Minibinder variants against a GIY-YIG domain-containing protein

The target is a GIY-YIG domain-containing protein from a viral metagenome.

Target sequence: MEGPWYCYILRNKNPQYAHLTYNGSTNSPKRRLRQHNEEISGGARYTHGRGGGWEIYALVTGFPDHKNALSCEWRIKHTLGQPGKRPPHHCGMRGRIIGLGEVLKLDRWTKQCAMANKDMNLTLYLAHDVVGLIDVETLPANIDMFAGIPEF

Starting binder sequence: QEQQELEQLIESYRQQFRFLLELAKEWLSPEAYRAYRRRISDAEESLRNYTLEQLEQMPGPGEQYEDLFEELARRGGRRGRRDRDYDDDYDQ

Folding the sequences together gives this model.
């Protein structure tokens, strides 16, 4: 499966769903977002039935292959590195970004990943209103951070 | 073109299944892992039975099997933990 590969986190613009987030991975963020927003078929059980309103507000790319993106995606969902739910401070729109910052500092996201994170050249994009939740000085040198989500 | 898109989607699901099996080997007991592996193998064989439209309309098979993995892994740690089961995550 050809890249580039992305990990993303969604938030919802509709106030009744503003407490909800979802994360995934894809090689086509534009198409995947349309699926989540029910503009085309596909999507996820969690994001379905909300009337759309999903937007990407965190995006990571630069993975060398699909497996590394899957590893990162899993760790974004499981910030403690084990099955089960995230701690409360890693939940919600702001908490997911705090958790993402901690995930990106790890040497490896899962044991099964054969490549250390420092050996990748990753790029992190954050929406302008949440970019301040990650202290850029704490990120490993192999990660470039930018404000604003690129257009696809 | 539609056949190429179908093959790419099936391969993506196979990669997800392979990843889940690697996680399951780490987190599940040997007995639970073998049962999980059998269910993944059956799911992988079934991928060829879907059209592109059918696959695009479903939640990815990875989502369903990630949920099963979470349930099985929680069962193994129950005595040493006070966690609620996975289905209670949305009560937070």
């Amino acid at each position: 499966m050809e890249g580039p590969w992305y990990c993303y986190i969604l938030r919802n613009k509709n106030p009744q769903y503003a407490h909800l987030t979802y994360n995934g991975s894809t090689n086509s963020p534009k198409r995947r977002l349309r699926q989540h927003n029910e503009e085309i078929s596909g999507g996820a059980r969690y994001t379905h039935g909300r009337g759309g309103g999903w937007e990407i507000y965190a995006l990571v790319t630069g993975f060398p292959d699909h497996k590394n993106a899957l590893s990162c995606e899993w760790r974004i969902k499981h910030t403690l590195g084990q099955p089960g739910k995230r701690p409360p401070h890693h939940c919600g729109m702001r908490g997911r970004i705090i958790g993402l910052g901690e995930v990106l500092k790890l040497d490896r996201w899962t044991k099964q990943c054969a490549m250390a994170n420092k050996d990748m050249n990753l790029t992190l994009y954050l929406a302008h209103d949440v970019v301040g939740l990650i202290d850029v000085e704490t990120l490993p040198a192999n990660i470039d951070m930018f404000a604003g989500i690129p257009e696809f | 073109q539609e056949q190429q898109e179908l093959e790419q989607l099936i391969e993506s699901y196979r990669q997800q299944f392979r990843f889940l099996l690697e996680l399951a080997k780490e987190w599940l007991s040997p007995e639970a892992y073998r049962a999980y592996r059998r269910r993944i193998s059956d799911a992988e064989e079934s991928l060829r039975n879907y059209t592109l439209e059918q696959l695009e309309q479903m939640p990815g098979p990875g989502e369903q099997y990630e949920d099963l993995f979470e349930e099985l892994a929680r069962r193994g740690g129950r005595r040493g933990r006070r966690d609620r089961d996975y289905d209670d995550d949305y009560d937070q």

All structures and rankings here are model predictions, and none comes from an experiment.

The first variant puts tryptophan in place of Ala73, in the binder's fourth helix, and ranks higher than the starting design. Alanine touches only target Pro83, while the indole covers both Pro83 and Gly84, and the pose shifts. A broad ring probably suits this loop, where proline and glycine offer an accessible surface to lie against. This variant becomes the parent sequence.

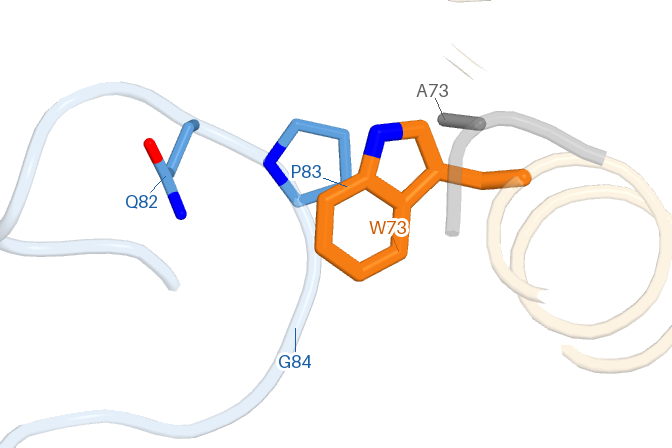
Tryptophan in place of Ala73 near target Gln82, Pro83 and Gly84, with the old side chain gray, the new one orange and target residues blue. Throughout, dashed lines are the polar contacts of just the one model drawn; only those that persist from model to model count as bonds in the text.

With glutamine in place of Phe19 and proline in place of Glu70, the binder ranks far lower. Phe19, in the first helix, lies against target Lys67, Leu70, Ser71, Trp74 and Gln112, while Glu70, in the fourth, hydrogen-bonds to target His78 and the Gly84 backbone. The model cannot place the variant reliably. Losing the aromatic ring or putting proline into a helix could each be responsible.

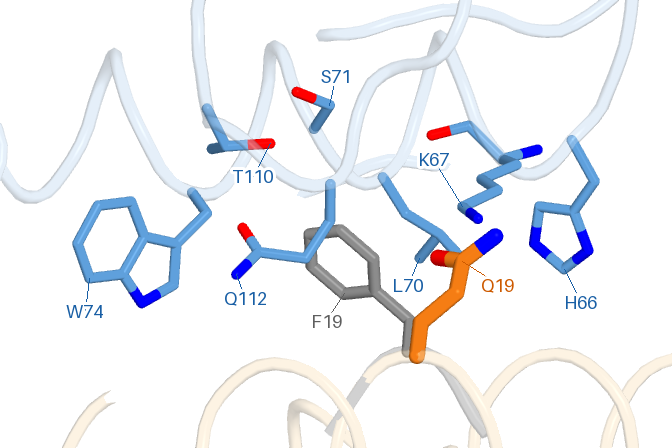
Glutamine in place of Phe19, overlaid on the parent's pose, near target Leu70, Ser71 and Trp74.

Serine in place of Glu70, together with valine in place of Tyr86, ranks far lower too. Serine keeps neither of the glutamate's hydrogen bonds, probably for lack of reach. In the binder's tail, Tyr86 rests on target Leu80, Pro87 and Pro88, whereas valine meets Lys77 and His78. The two effects cannot be separated.

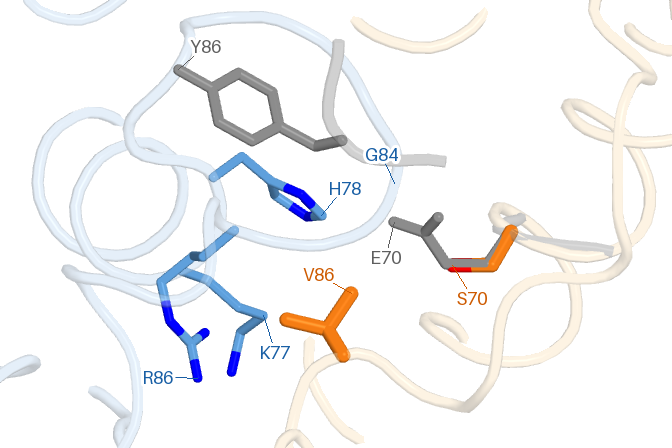
Serine in place of Glu70 and valine in place of Tyr86 near target Lys77, His78 and Gly84, with the parent overlaid on the new pose.

Aspartate in place of Glu70, on its own, gives a much lower rank. The shorter acid still bonds to target His78 and gains a salt bridge with Lys77, but it lets go of the Gly84 backbone. Binder Asp67 also loses its salt bridge to target Arg45. Negative charge alone appears insufficient at position 70.

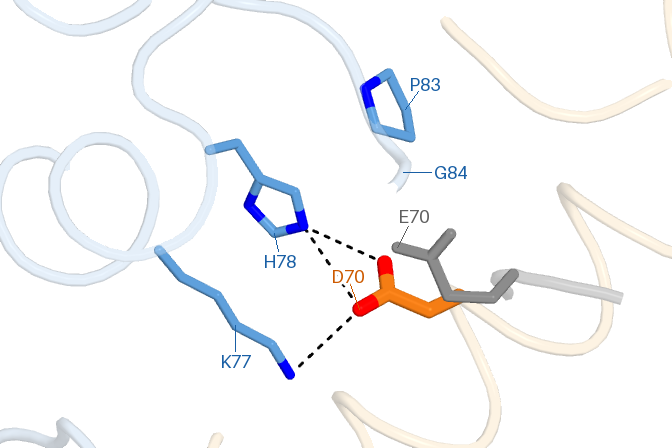
Aspartate in place of Glu70 near target Lys77, His78 and Gly84.

Glutamine in place of Ser12 and tyrosine in place of Asp88 together rank higher. Ser12, in the first helix, only grazes target Met1, Trp5 and His66, while the longer glutamine settles against Trp5 and His66. In the tail, Asp88 has no stable partner, but tyrosine reaches target Pro88. Either added contact could account for the gain, and both mutations enter the parent sequence.

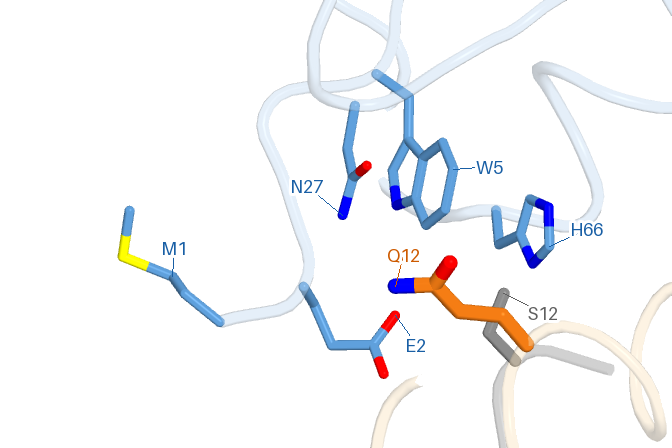
Glutamine in place of Ser12 near target Met1, Trp5 and His66.

Aspartate in place of Glu63, in the fourth helix, leaves the rank essentially unchanged. Both acids touch target Ala44, but only glutamate hydrogen-bonds to the Arg45 backbone, so that bond seems dispensable. The parent sequence keeps Glu63.

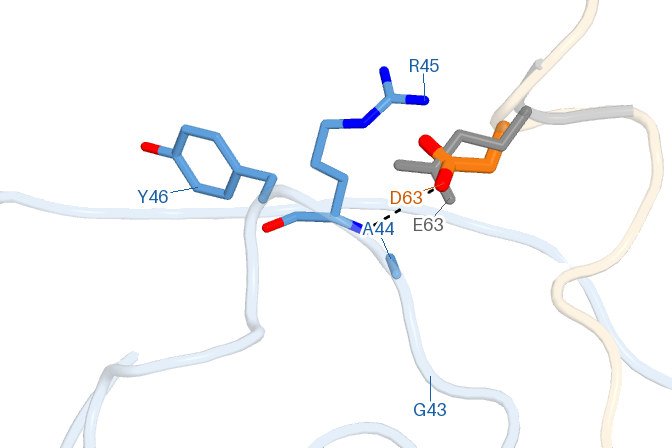
Aspartate in place of Glu63 near target Ala44 and Arg45.

A variant with serine in place of Gln12 and tyrosine in place of Trp27 ranks far lower. Serine trades packing against target Trp5 and His66 for a hydrogen bond to His66. Tyrosine, in the first helix, keeps the tryptophan's contacts with target Gln82 and Pro83, and adds Trp74 and a bond to the Gly81 backbone. Elsewhere, binder Gln57 and Glu63 come away from target Ser41 and Ala44. The contacts do not clearly explain so large a drop.

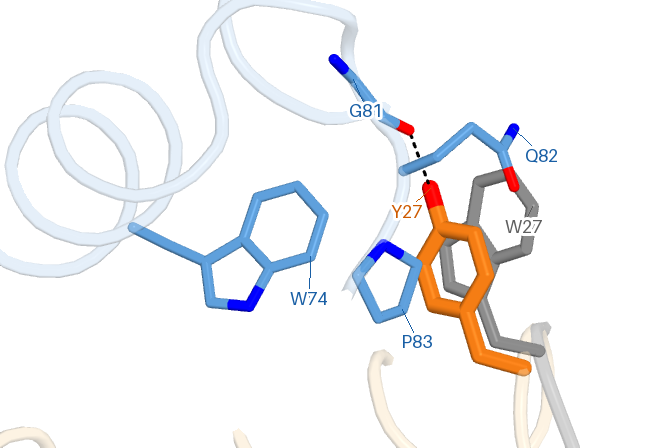
Tyrosine in place of Trp27 near target Trp74, Gly81, Gln82 and Pro83.

The binder ranks lower with serine in place of Gln57 and tyrosine in place of Phe69. Gln57, in the loop after the third helix, rests on target Ser41, which serine only brushes. In the fourth helix, either ring at position 69 meets target Pro83, so the hydroxyl adds no evident contact. Binder Glu26 also loses target Lys111. Neither mutation can be singled out.

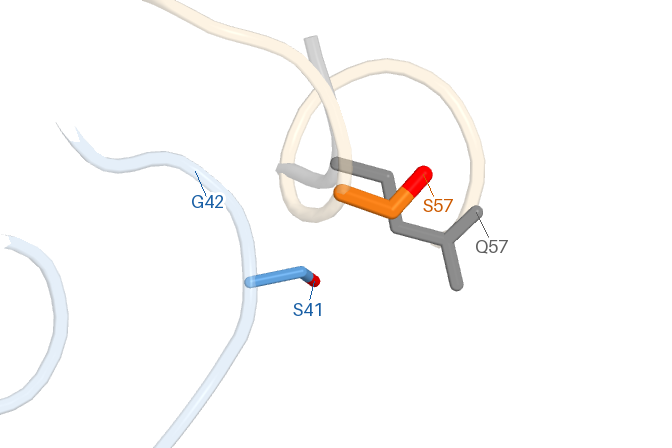
Serine in place of Gln57 near target Ser41 and Gly42.

Pairing phenylalanine in place of Leu23 with alanine in place of Tyr86 sends the rank much lower. Leu23, in the first helix, sits against target Trp74. Phenylalanine touches both Trp74 and Gln112, while neighbouring binder Glu22 loses its hold on Gln112, which may reflect crowding. Alanine also gives up the tyrosine's contact with target Pro87, so the cost may be shared.

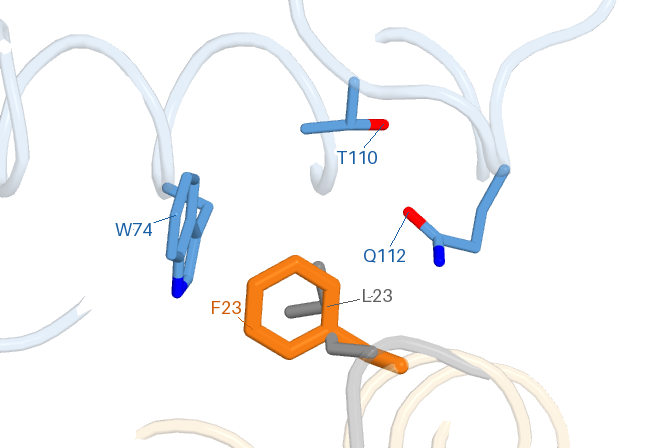
Phenylalanine in place of Leu23 near target Trp74, Thr110 and Gln112.

Histidine in place of Gln12, combined with serine in place of Gln57, ranks higher. Like glutamine, histidine lies against target Trp5 and His66, and its flat ring may suit these aromatic neighbours. Ser57 loses the contact with target Ser41, but the pose shifts: binder Glu56 forms a backbone hydrogen bond with target Gly42, and binder Met58 settles on Gly43 and Ala44. The gain could come from either site, and both mutations are carried into the parent sequence.

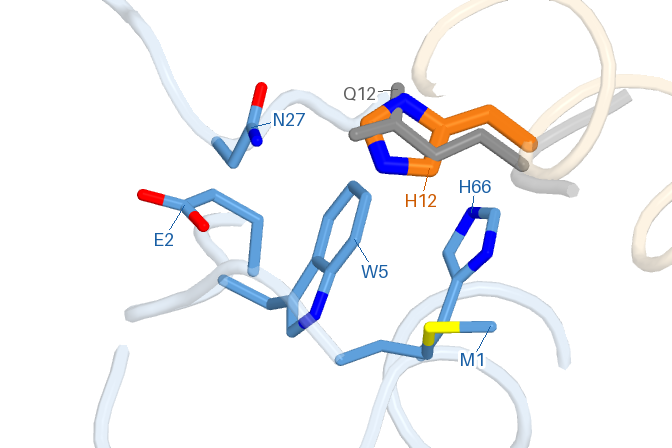
Histidine in place of Gln12 near target Trp5 and His66.

Tyrosine in place of Leu23 ranks far lower. It keeps the contact with target Trp74, adds a hydrogen bond to it and reaches Pro83, yet binder Met58 loses target Gly43, Ala44 and His48. As may be the case for phenylalanine, the larger ring seems to fit here only at the expense of other contacts.

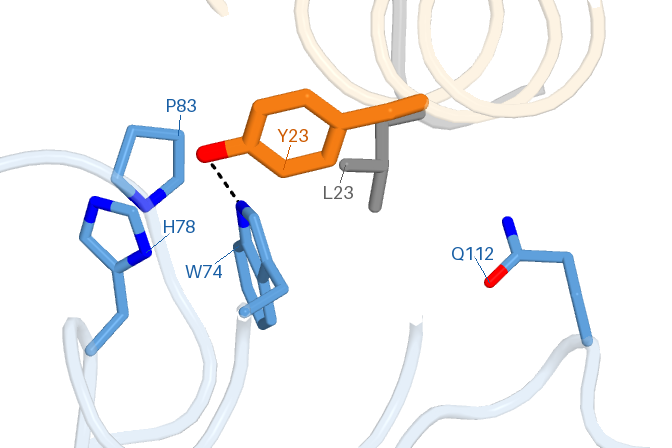
Tyrosine in place of Leu23 near target Trp74, His78 and Pro83.

The rank is far lower with glutamate in place of Leu23 and glycine in place of Trp73. No dependable pose emerges. One mutation puts a charge where leucine meets target Trp74, and the other removes the ring covering target Pro83 and Gly84 and may loosen the helix. Either could plausibly undo the interface.

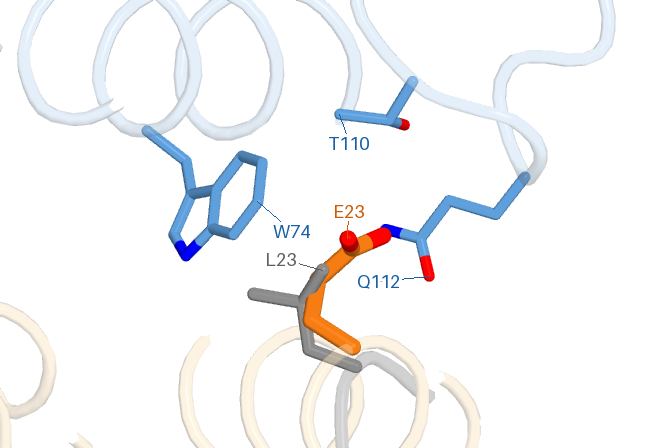
Glutamate in place of Leu23 near target Trp74, Thr110 and Gln112.

Serine in place of both Glu5 and Glu70 ranks lower. Position 5, in the first helix, makes no lasting target contact with either residue. Ser70 only skims target His78 and lacks both of the glutamate's hydrogen bonds, and in the shifted pose binder Met58 leaves target Gly43 and Ala44. Position 70 is the likelier cause, though it is not isolated here.

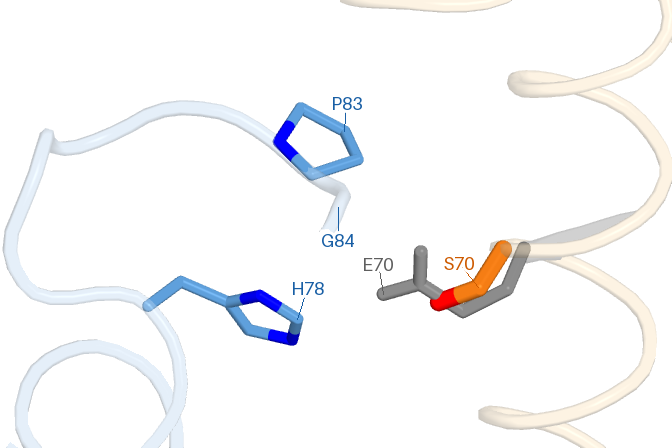
Serine in place of Glu70 near target His78, Pro83 and Gly84.

With tryptophan in place of Glu63, the variant ranks lower. The indole still touches target Arg45 but loses Ala44 and the backbone hydrogen bond. The pose moves, and binder Met58 separates from target Gly43, Ala44 and His48. Since aspartate does without the same bond at no clear cost, bulk or the lost charge is the more likely problem.

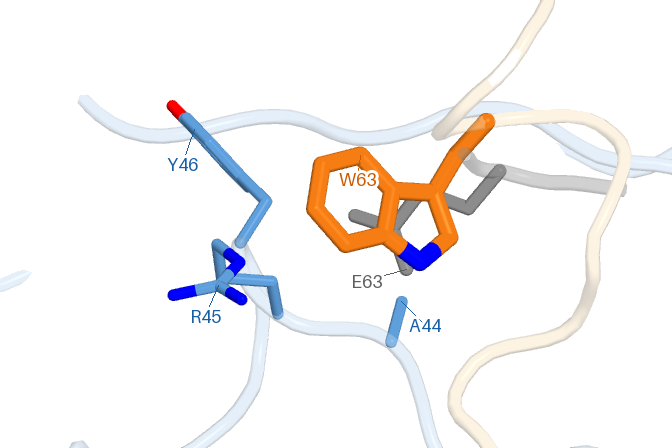
Tryptophan in place of Glu63 near target Ala44, Arg45 and Tyr46.

Histidine in place of Trp27 ranks about level with the parent sequence. The smaller ring keeps target Gln82 and Pro83 and, as the pose shifts, also touches Trp74. A full indole appears unnecessary here, but the parent sequence retains Trp27.

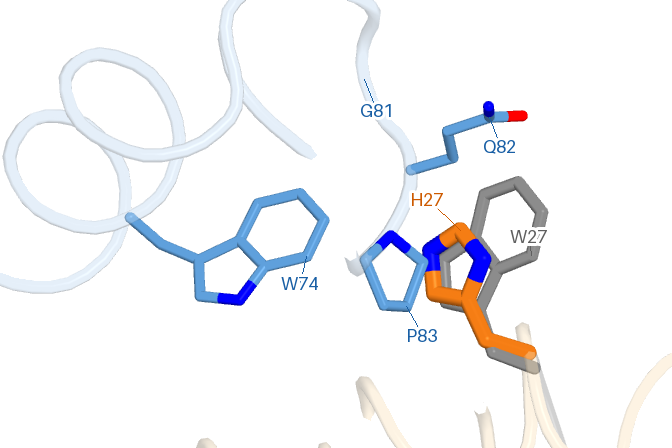
Histidine in place of Trp27 near target Trp74, Gln82 and Pro83.

Glycine in place of Glu56, along with aspartate in place of Glu70, ranks lower. Glu56, in the third helix, forms a salt bridge with target Arg31 and hydrogen bonds with Ser41 and Gly42, all of which are lost with glycine. In this shifted pose Asp70 bonds to both target His78 and the Gly84 backbone. That points toward position 56, although aspartate's earlier result leaves both mutations suspect.

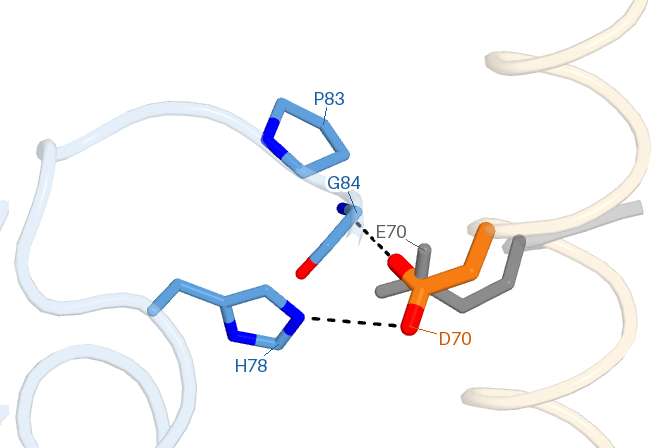
Aspartate in place of Glu70 near target His78, Pro83 and Gly84.

The best design overall is the parent sequence carrying His12, Ser57, Trp73 and Tyr88. It ranks far higher than the starting design, and its predicted interface is confident.

Final binder sequence: QEQQELEQLIEHYRQQFRFLLELAKEWLSPEAYRAYRRRISDAEESLRNYTLEQLESMPGPGEQYEDLFEELWRRGGRRGRRDRDYDYDYDQ

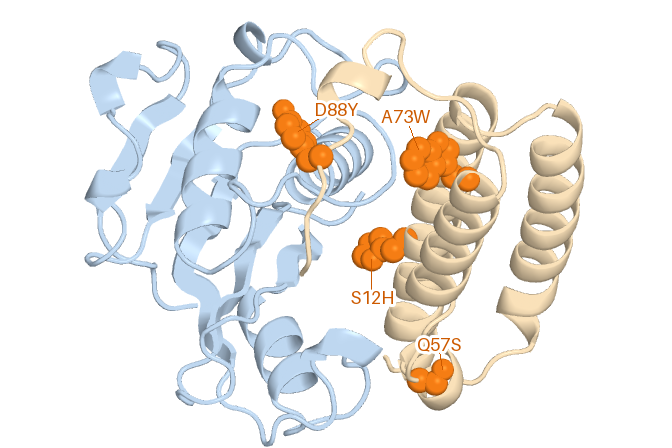
The final complex, with the target pale blue, the binder pale orange and side chains that differ from the start shown as orange spheres.

Along the binder's first helix, the predictions favor histidine or glutamine at position 12 against target Trp5 and His66, and Phe19 over target Leu70, Ser71 and Trp74, though both positions were changed only alongside others. Position 23 does best as a compact, nonpolar leucine beside target Trp74, and position 27 accepts tryptophan or histidine against target Gln82 and Pro83. Binder Gln15, Glu22 and Glu26, never varied, add polar contacts with target His66, Lys67 and Gln112.

Across the rest of the interface, the predictions favor tryptophan at position 73 over target Pro83 and Gly84, with binder Phe69 alongside, and a full-length glutamate at position 70 linking target His78 and Gly84. The target stretch from Ser41 to His48 is met by binder Glu56, which also pairs with target Arg31, by binder Met58, and by either acid at position 63. They disfavor aromatic rings at position 23, tryptophan at 63 and shorter side chains at 70, as well as variants that gain a local contact while pulling Met58 off the target.